# Nanobody substitutions at a tyrosine-centred site on a PIN-family toxin

A helical tyrosine, flanked by a lysine and an isoleucine, marked the binding site on the target, a putative PIN-family toxin component of a Bacteroidota toxin-antitoxin system. All structures were predicted, and every binding outcome was computed from their interfaces rather than measured.

Target sequence: MRNSFFVIDTNTLISAFLSQQSKPVLAYERVKQIGKVSASIETYNEFCDTFIRDKFDKYISLETRLDILEGYGEIAVFSEISETITACRDPEDNKFLELAIAINASCIITGDKDLLELNPFRGIPILNAADFLNVF

Starting nanobody (VHH): QVQLQESGGGLVQAGGSLRLSCAASGSDGITLGNGWYRQAPGKQRELLASITLDGITDYADSVKDRFTISRDNAKNTVYLQINSLKPEDTAVYYCNSDQVDLSLKIYEYWGQGTQVTVSS

A model of the two together, with the target as the first chain:
Amino acid sequence: MRNSFFVIDTNTLISAFLSQQSKPVLAYERVKQIGKVSASIETYNEFCDTFIRDKFDKYISLETRLDILEGYGEIAVFSEISETITACRDPEDNKFLELAIAINASCIITGDKDLLELNPFRGIPILNAADFLNVF
Amino acid sequence: QVQLQESGGGLVQAGGSLRLSCAASGSDGITLGNGWYRQAPGKQRELLASITLDGITDYADSVKDRFTISRDNAKNTVYLQINSLKPEDTAVYYCNSDQVDLSLKIYEYWGQGTQVTVSS
């Protein structure tokens, strides 16, 4: 029986770790129940670079954020990118499509309108956290 | 849209205590932290106490040992217990909330304030 792999964009992932009761955290927990979170070096680097920014220092210690990043890196299934994709208006978002194709993802979970408007991408659903929870 | 409503202010004799409350309502934004401030007539707004997402508190020197900030996440409410009140504590007390949206932009929301008046 094949594992189901999911791609969660950076903002949704960070939102999940910043809250206890949001749609992002519920989606993250659902992914862990039904499959695996996935990453590439490019998506993981973006997560790390974004979450260590000093704008979060006031609210959640760097030590806690580093523990979260390390823990995520241990549980995520990593895939190398096999295809360059240039579908997004923001080129920095293409990495999520590239990961989804490389790992044959069951869904991309994102609140980003530029990604959402591409739903479905080569048969892969692109849904926000609320819609993901209603479908999966 | 987040709305904050302070309550619990009023007139109190010196040496007394009040418990201020700040209830949040509106959209399901993610709260990163809360603070309590006060502003006396003709003075700048002053930070008194703050509480972070992970529960770390900080206090202004002028009020430490007399004021305690706490939070009830289930009620979306933050509190300020203000003890051993002095006439110089007379001010409008404001709560704020720093919240993050899905674009990871951080917004600051303020309540309308509650008056605390300390008589001798």

Numbering ran sequentially along each chain. All three CDRs initially touched that tyrosine, target Tyr59, while CDR1 and CDR3 also reached the helix bearing target Asn11, Ile14 and Leu18. Each round altered the current lead, at first the starting nanobody, and was compared with it.

## CDR3 and the Asn11 helix

Round 1 combined Leu32→Gln, Asp98→Phe and Leu104→Asn and was predicted to weaken binding. Gln32 gave up leucine's packing on target Leu18 and Tyr59, and Phe98 still touched Tyr59 but lacked the salt bridge to target Lys58. Asn104 gained a hydrogen bond to target Asn11 while losing the backbone bond to Lys55. The pose shifted, and new hydrogen bonds from binder Asp54 apparently could not compensate.

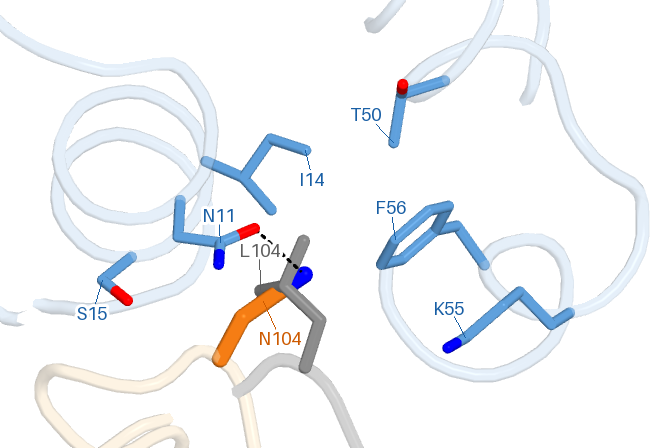
Leu104→Asn near target Asn11, Ile14 and Lys55, with the old side chain gray, the new one orange and target residues blue. In every panel, a dashed line is a polar contact in that particular model; the text counts only contacts that most of the models share.

Ile30→Thr, Leu102→Met and Leu104→Pro, in round 2, were predicted to weaken binding greatly. No reliable complex emerged, so any explanation rested on the earlier contacts. Threonine offered less nonpolar surface to target Leu18, and proline, which lacks an amide hydrogen, may have disturbed the backbone bonding to target Asn11 and Lys55.

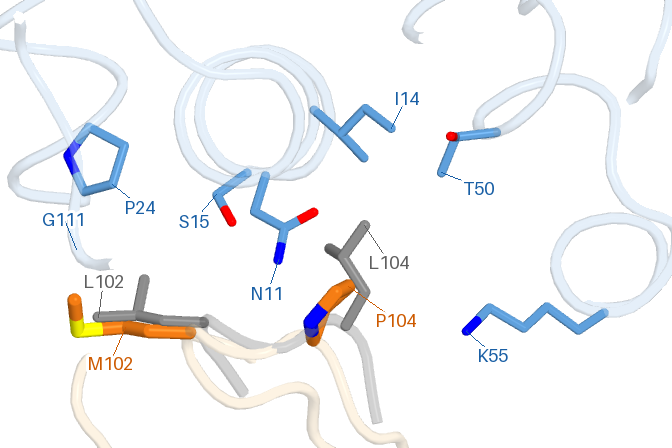
Leu104→Pro and Leu102→Met, laid onto the earlier pose, near target Asn11, Ile14 and Lys55.

In round 3, Asp54→Asn with Leu104→Val was predicted to weaken binding sharply. The pose was uncertain. Asparagine removed a charge beside target Ser61, and valine may have been too short to reach target Asn11 and Ile14.

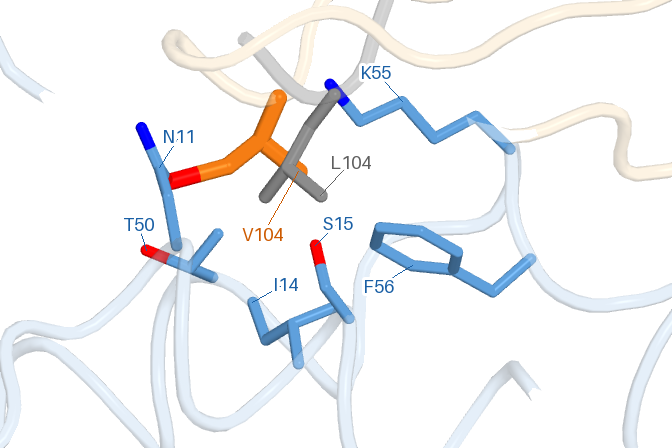
Leu104→Val near target Asn11, Ile14 and Lys55.

## CDR2 and the surroundings of Tyr59

Round 4 paired Thr52→Ile with Asp54→Glu and was predicted to strengthen binding. Ile52 packed on target Tyr59 as threonine had, but with a wholly nonpolar side chain. Glu54 kept its contacts with target Ile60 and the Ser61 backbone and added a hydrogen bond to Thr64, plausibly through its longer reach. Binder Leu53 lost its backbone bond to Tyr59. The pair entered the current lead, their separate contributions unresolved.

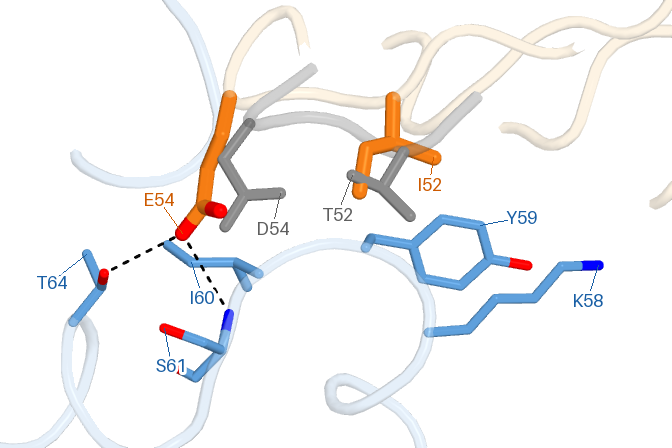
Asp54→Glu and Thr52→Ile near target Tyr59, Ile60, Ser61 and Thr64.

Leu32→Val and Ile106→Leu followed in round 5 and were predicted to weaken binding substantially. The shorter Val32 touched target Tyr59 but no longer Leu18, while Leu106 retained packing on target Lys55 and Tyr59. CDR2 even gained hydrogen bonds, so the contacts poorly explained the size of the loss.

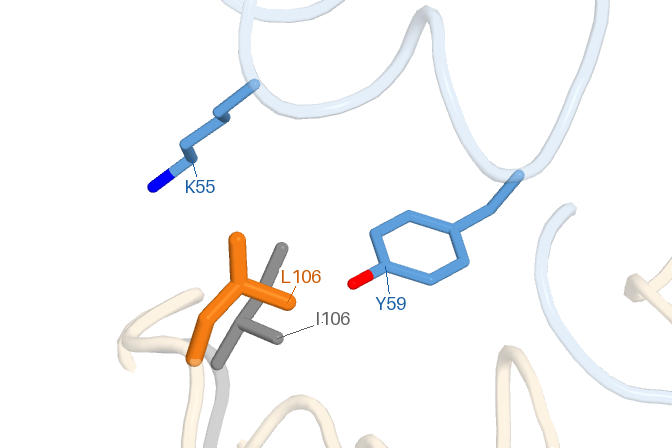
Ile106→Leu near target Lys55 and Tyr59.

Round 6, Leu32→Lys with Ser103→Thr, was predicted to weaken binding severely. The complex could not be modelled with confidence. Binder Ser103 had only grazed target Asn11, making the likelier cause a charge introduced where leucine had lain against target Leu18 and Tyr59.

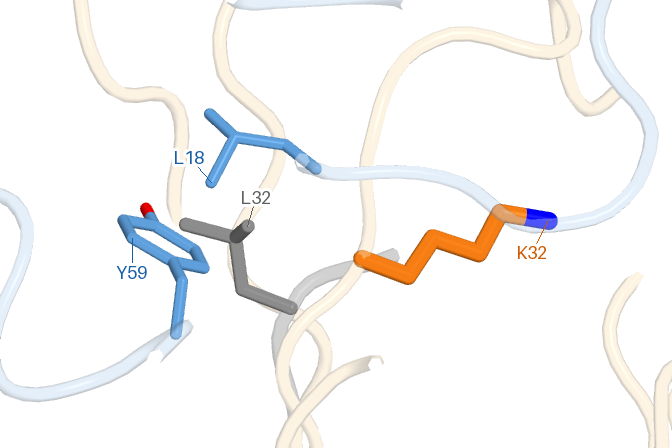
Leu32→Lys near target Leu18 and Tyr59.

For round 7, Ile30→Leu, Ile52→Gln and Leu104→Gln were predicted to weaken binding markedly. No dependable pose was found. The glutamines put polar amides where hydrocarbon had met target Tyr59 and Ile14, a probable cost, and Leu30 changed the shape presented to target Ser15 and Leu18.

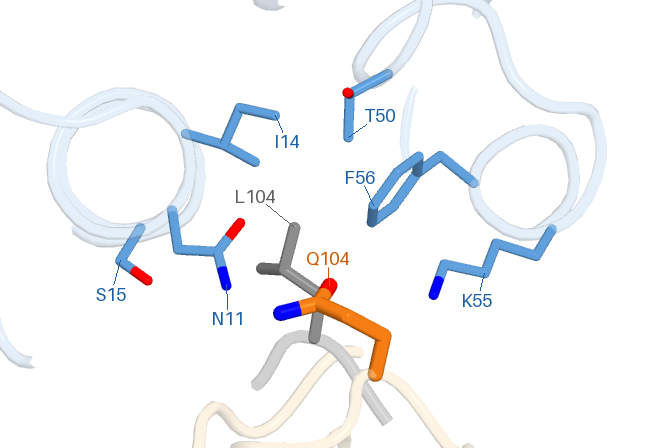
Leu104→Gln, laid onto the earlier pose, near target Asn11, Ile14 and Lys55.

Ile52→Trp and Glu54→Lys made up round 8, which was predicted to weaken binding greatly. Trp52 extended its packing from target Tyr59 to Lys58, but Lys54 made no stable contact, and binder Ile30 slipped off target Leu18. Lysine cannot accept hydrogen bonds as a carboxylate does, which may explain the loss of contact with target Ser61 and Thr64.

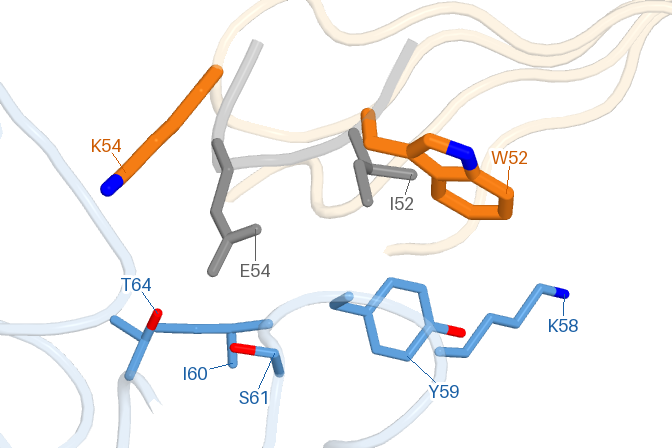
Ile52→Trp and Glu54→Lys near target Lys58, Tyr59, Ser61 and Thr64.

## CDR1 and CDR3 across Leu18 and Tyr59

Round 9 introduced Ile30→Leu, Leu32→Asn and Leu104→Phe and was predicted to weaken binding considerably. The binder's placement was unresolved. Polar Asn32 may have suited target Leu18 and Tyr59 poorly, and a rigid ring may not have fitted leucine's place against target Ile14.

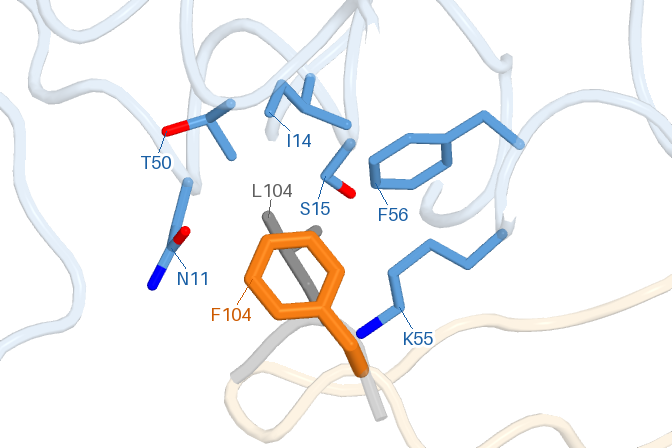
Leu104→Phe near target Asn11, Ile14 and Lys55.

With Ile30→His, Leu32→Ile and Leu102→Gln, round 10 was predicted to weaken binding sharply. His30 touched target Ser22 and Pro24, leaving Ser15, Leu18 and Ser19. Ile32 preserved leucine's contacts, and Gln102 kept the backbone bond to target Asn11 while adding contact with Gly111. The reduced packing at position 30 and binder Glu54's lost bond to target Thr64 were plausible causes.

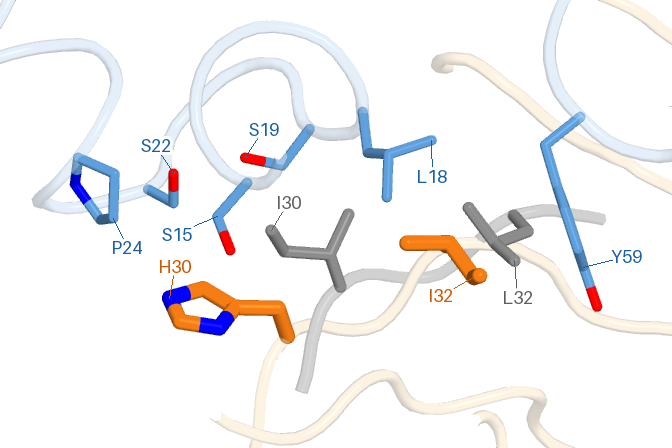
Ile30→His and Leu32→Ile near target Leu18, Ser22, Pro24 and Tyr59.

Asp98→Trp and Leu102→Phe, tested in round 11, were predicted to weaken binding severely. The model gave no trustworthy arrangement. Tryptophan could not reproduce aspartate's salt bridge to target Lys58, and either ring may have crowded CDR3.

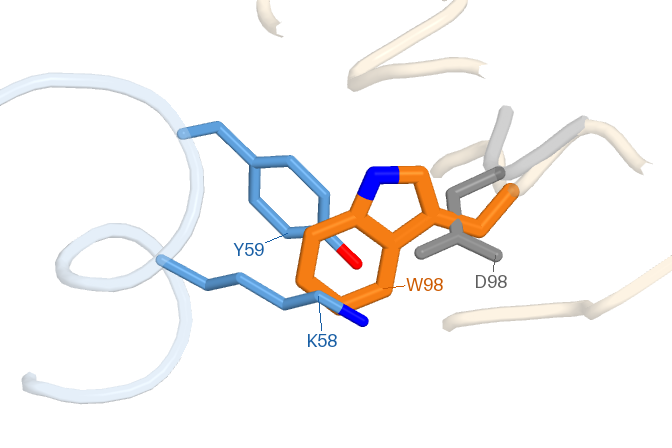
Asp98→Trp, laid onto the earlier pose, near target Lys58 and Tyr59.

Round 12 brought together Gly33→Ala, Asn34→Ser and Val100→Ile and was predicted to strengthen binding. Ala33 packed on target Tyr59, which glycine had only brushed. Ile100 packed on target Leu18 and Phe56, whereas valine had scarcely reached Leu18. Position 34 made no stable target contact before or after. Binder Glu54 gained hydrogen bonds to the target's Tyr59 backbone and Ser61. The small additions of hydrocarbon probably filled gaps, although no substitution was isolated; all three joined the current lead.

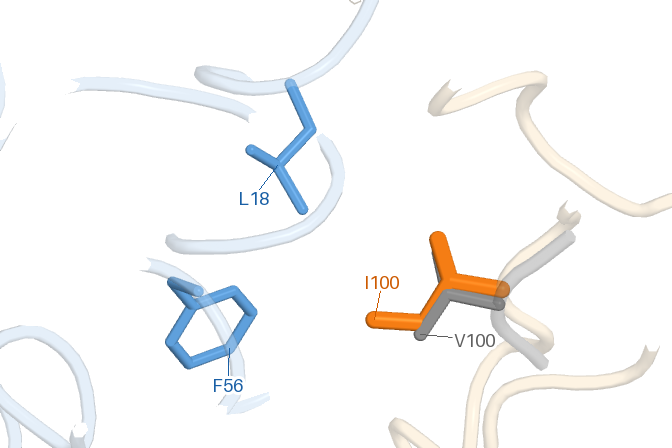
Val100→Ile near target Leu18 and Phe56.

## The Ser61 loop and the Lys58 helix

In round 13, Glu54→Ser and Ile106→Val were predicted to weaken binding greatly. Ser54 lost glutamate's hydrogen bonds to target Tyr59, Ser61 and Thr64 and its packing on Ile60. Both new residues merely grazed Tyr59, on which Ile106 had packed, suggesting that they were too short.

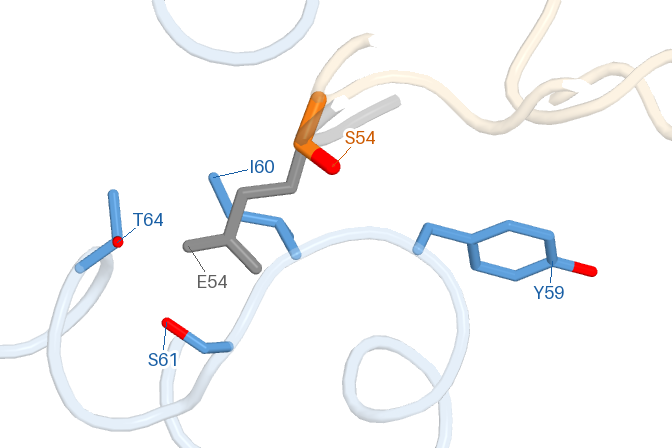
Glu54→Ser near target Tyr59, Ile60, Ser61 and Thr64.

Leu53→Tyr, Asp98→Glu and Leu104→Phe, in round 14, were predicted to weaken binding substantially. No well-defined complex resulted. Tyrosine may have been too bulky among target Leu18, Tyr59 and Ile60, as may phenylalanine beside Ile14. Glu98 kept the charge facing target Lys58 but altered its reach.

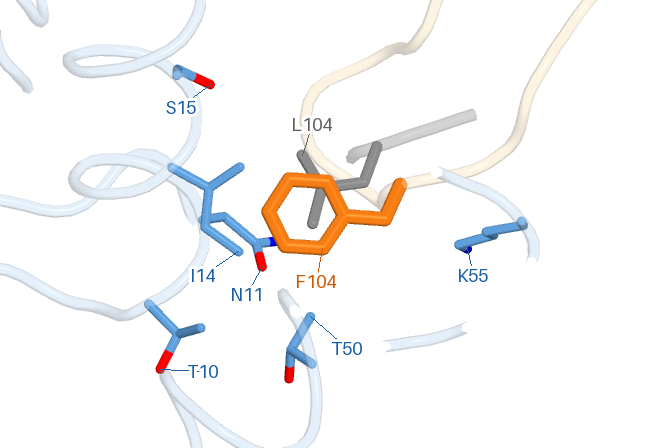
Leu104→Phe near target Asn11, Ile14 and Lys55.

Round 15 comprised Leu32→Phe, Ile52→Val and Ile100→Thr and was predicted to weaken binding markedly. The pose was again uncertain. The first two reshaped the packing around target Tyr59, while Thr100 brought a hydroxyl to a position facing nonpolar target Leu18 and Phe56, a likely mismatch.

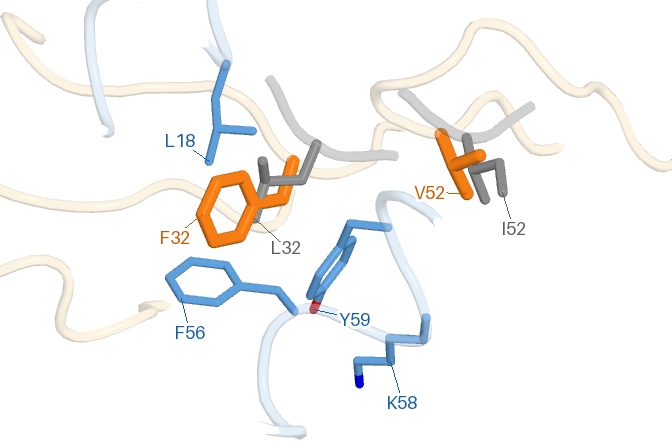
Leu32→Phe and Ile52→Val near target Leu18, Phe56 and Tyr59.

Glu54→Lys, Asp98→Asn and Ile100→Arg, in round 16, were predicted to weaken binding severely. No credible pose was obtained. The variant removed the carboxylates that had engaged target Ser61, Thr64 and Lys58, and added positive charge that probably suited neither the nearby target lysines nor Leu18 and Phe56.

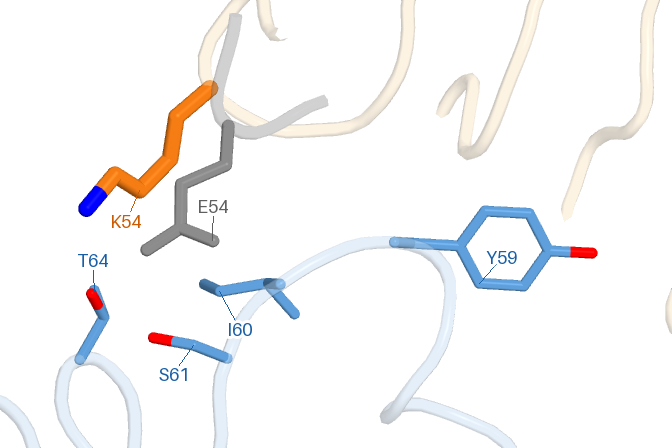
Glu54→Lys, laid onto the earlier pose, near target Tyr59, Ile60, Ser61 and Thr64.

## The interface as a whole

The best design came from round 12 and carried Gly33→Ala, Asn34→Ser, Thr52→Ile, Asp54→Glu and Val100→Ile. Its interface was modelled with confidence, and its predicted binding was far stronger than the starting nanobody's.

Final nanobody: QVQLQESGGGLVQAGGSLRLSCAASGSDGITLASGWYRQAPGKQRELLASIILEGITDYADSVKDRFTISRDNAKNTVYLQINSLKPEDTAVYYCNSDQIDLSLKIYEYWGQGTQVTVSS

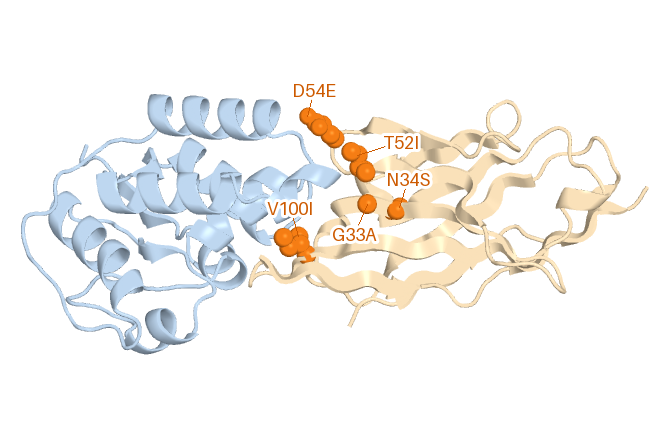
The final complex, with the target pale blue, the binder pale orange and side chains differing from the start as orange spheres.

The predictions favored aliphatic side chains around target Tyr59, supplied by binder Leu32, Ala33, Ile52, Leu53 and Ile106. Binder Ile30, Leu53 and Ile100 covered target Leu18, with Ile100 also reaching Phe56. Binder Leu104 lay against target Asn11 and Ile14, and every variant replacing it was predicted to bind more weakly. Two acidic binder residues were favored: Glu54 for target Ser61 and Thr64, and Asp98 for target Lys58 and Tyr59. Backbone hydrogen bonds from binder positions 54, 102 and 104 completed the interface.

Because substitutions always came in groups, these preferences remained inferences. The predictions argued against polar or charged groups at the nonpolar positions, aromatic replacements, shortened packing side chains and removal of either carboxylate. They favored modest extensions that kept the acidic groups and brought more hydrocarbon against target Tyr59, Leu18 and Phe56.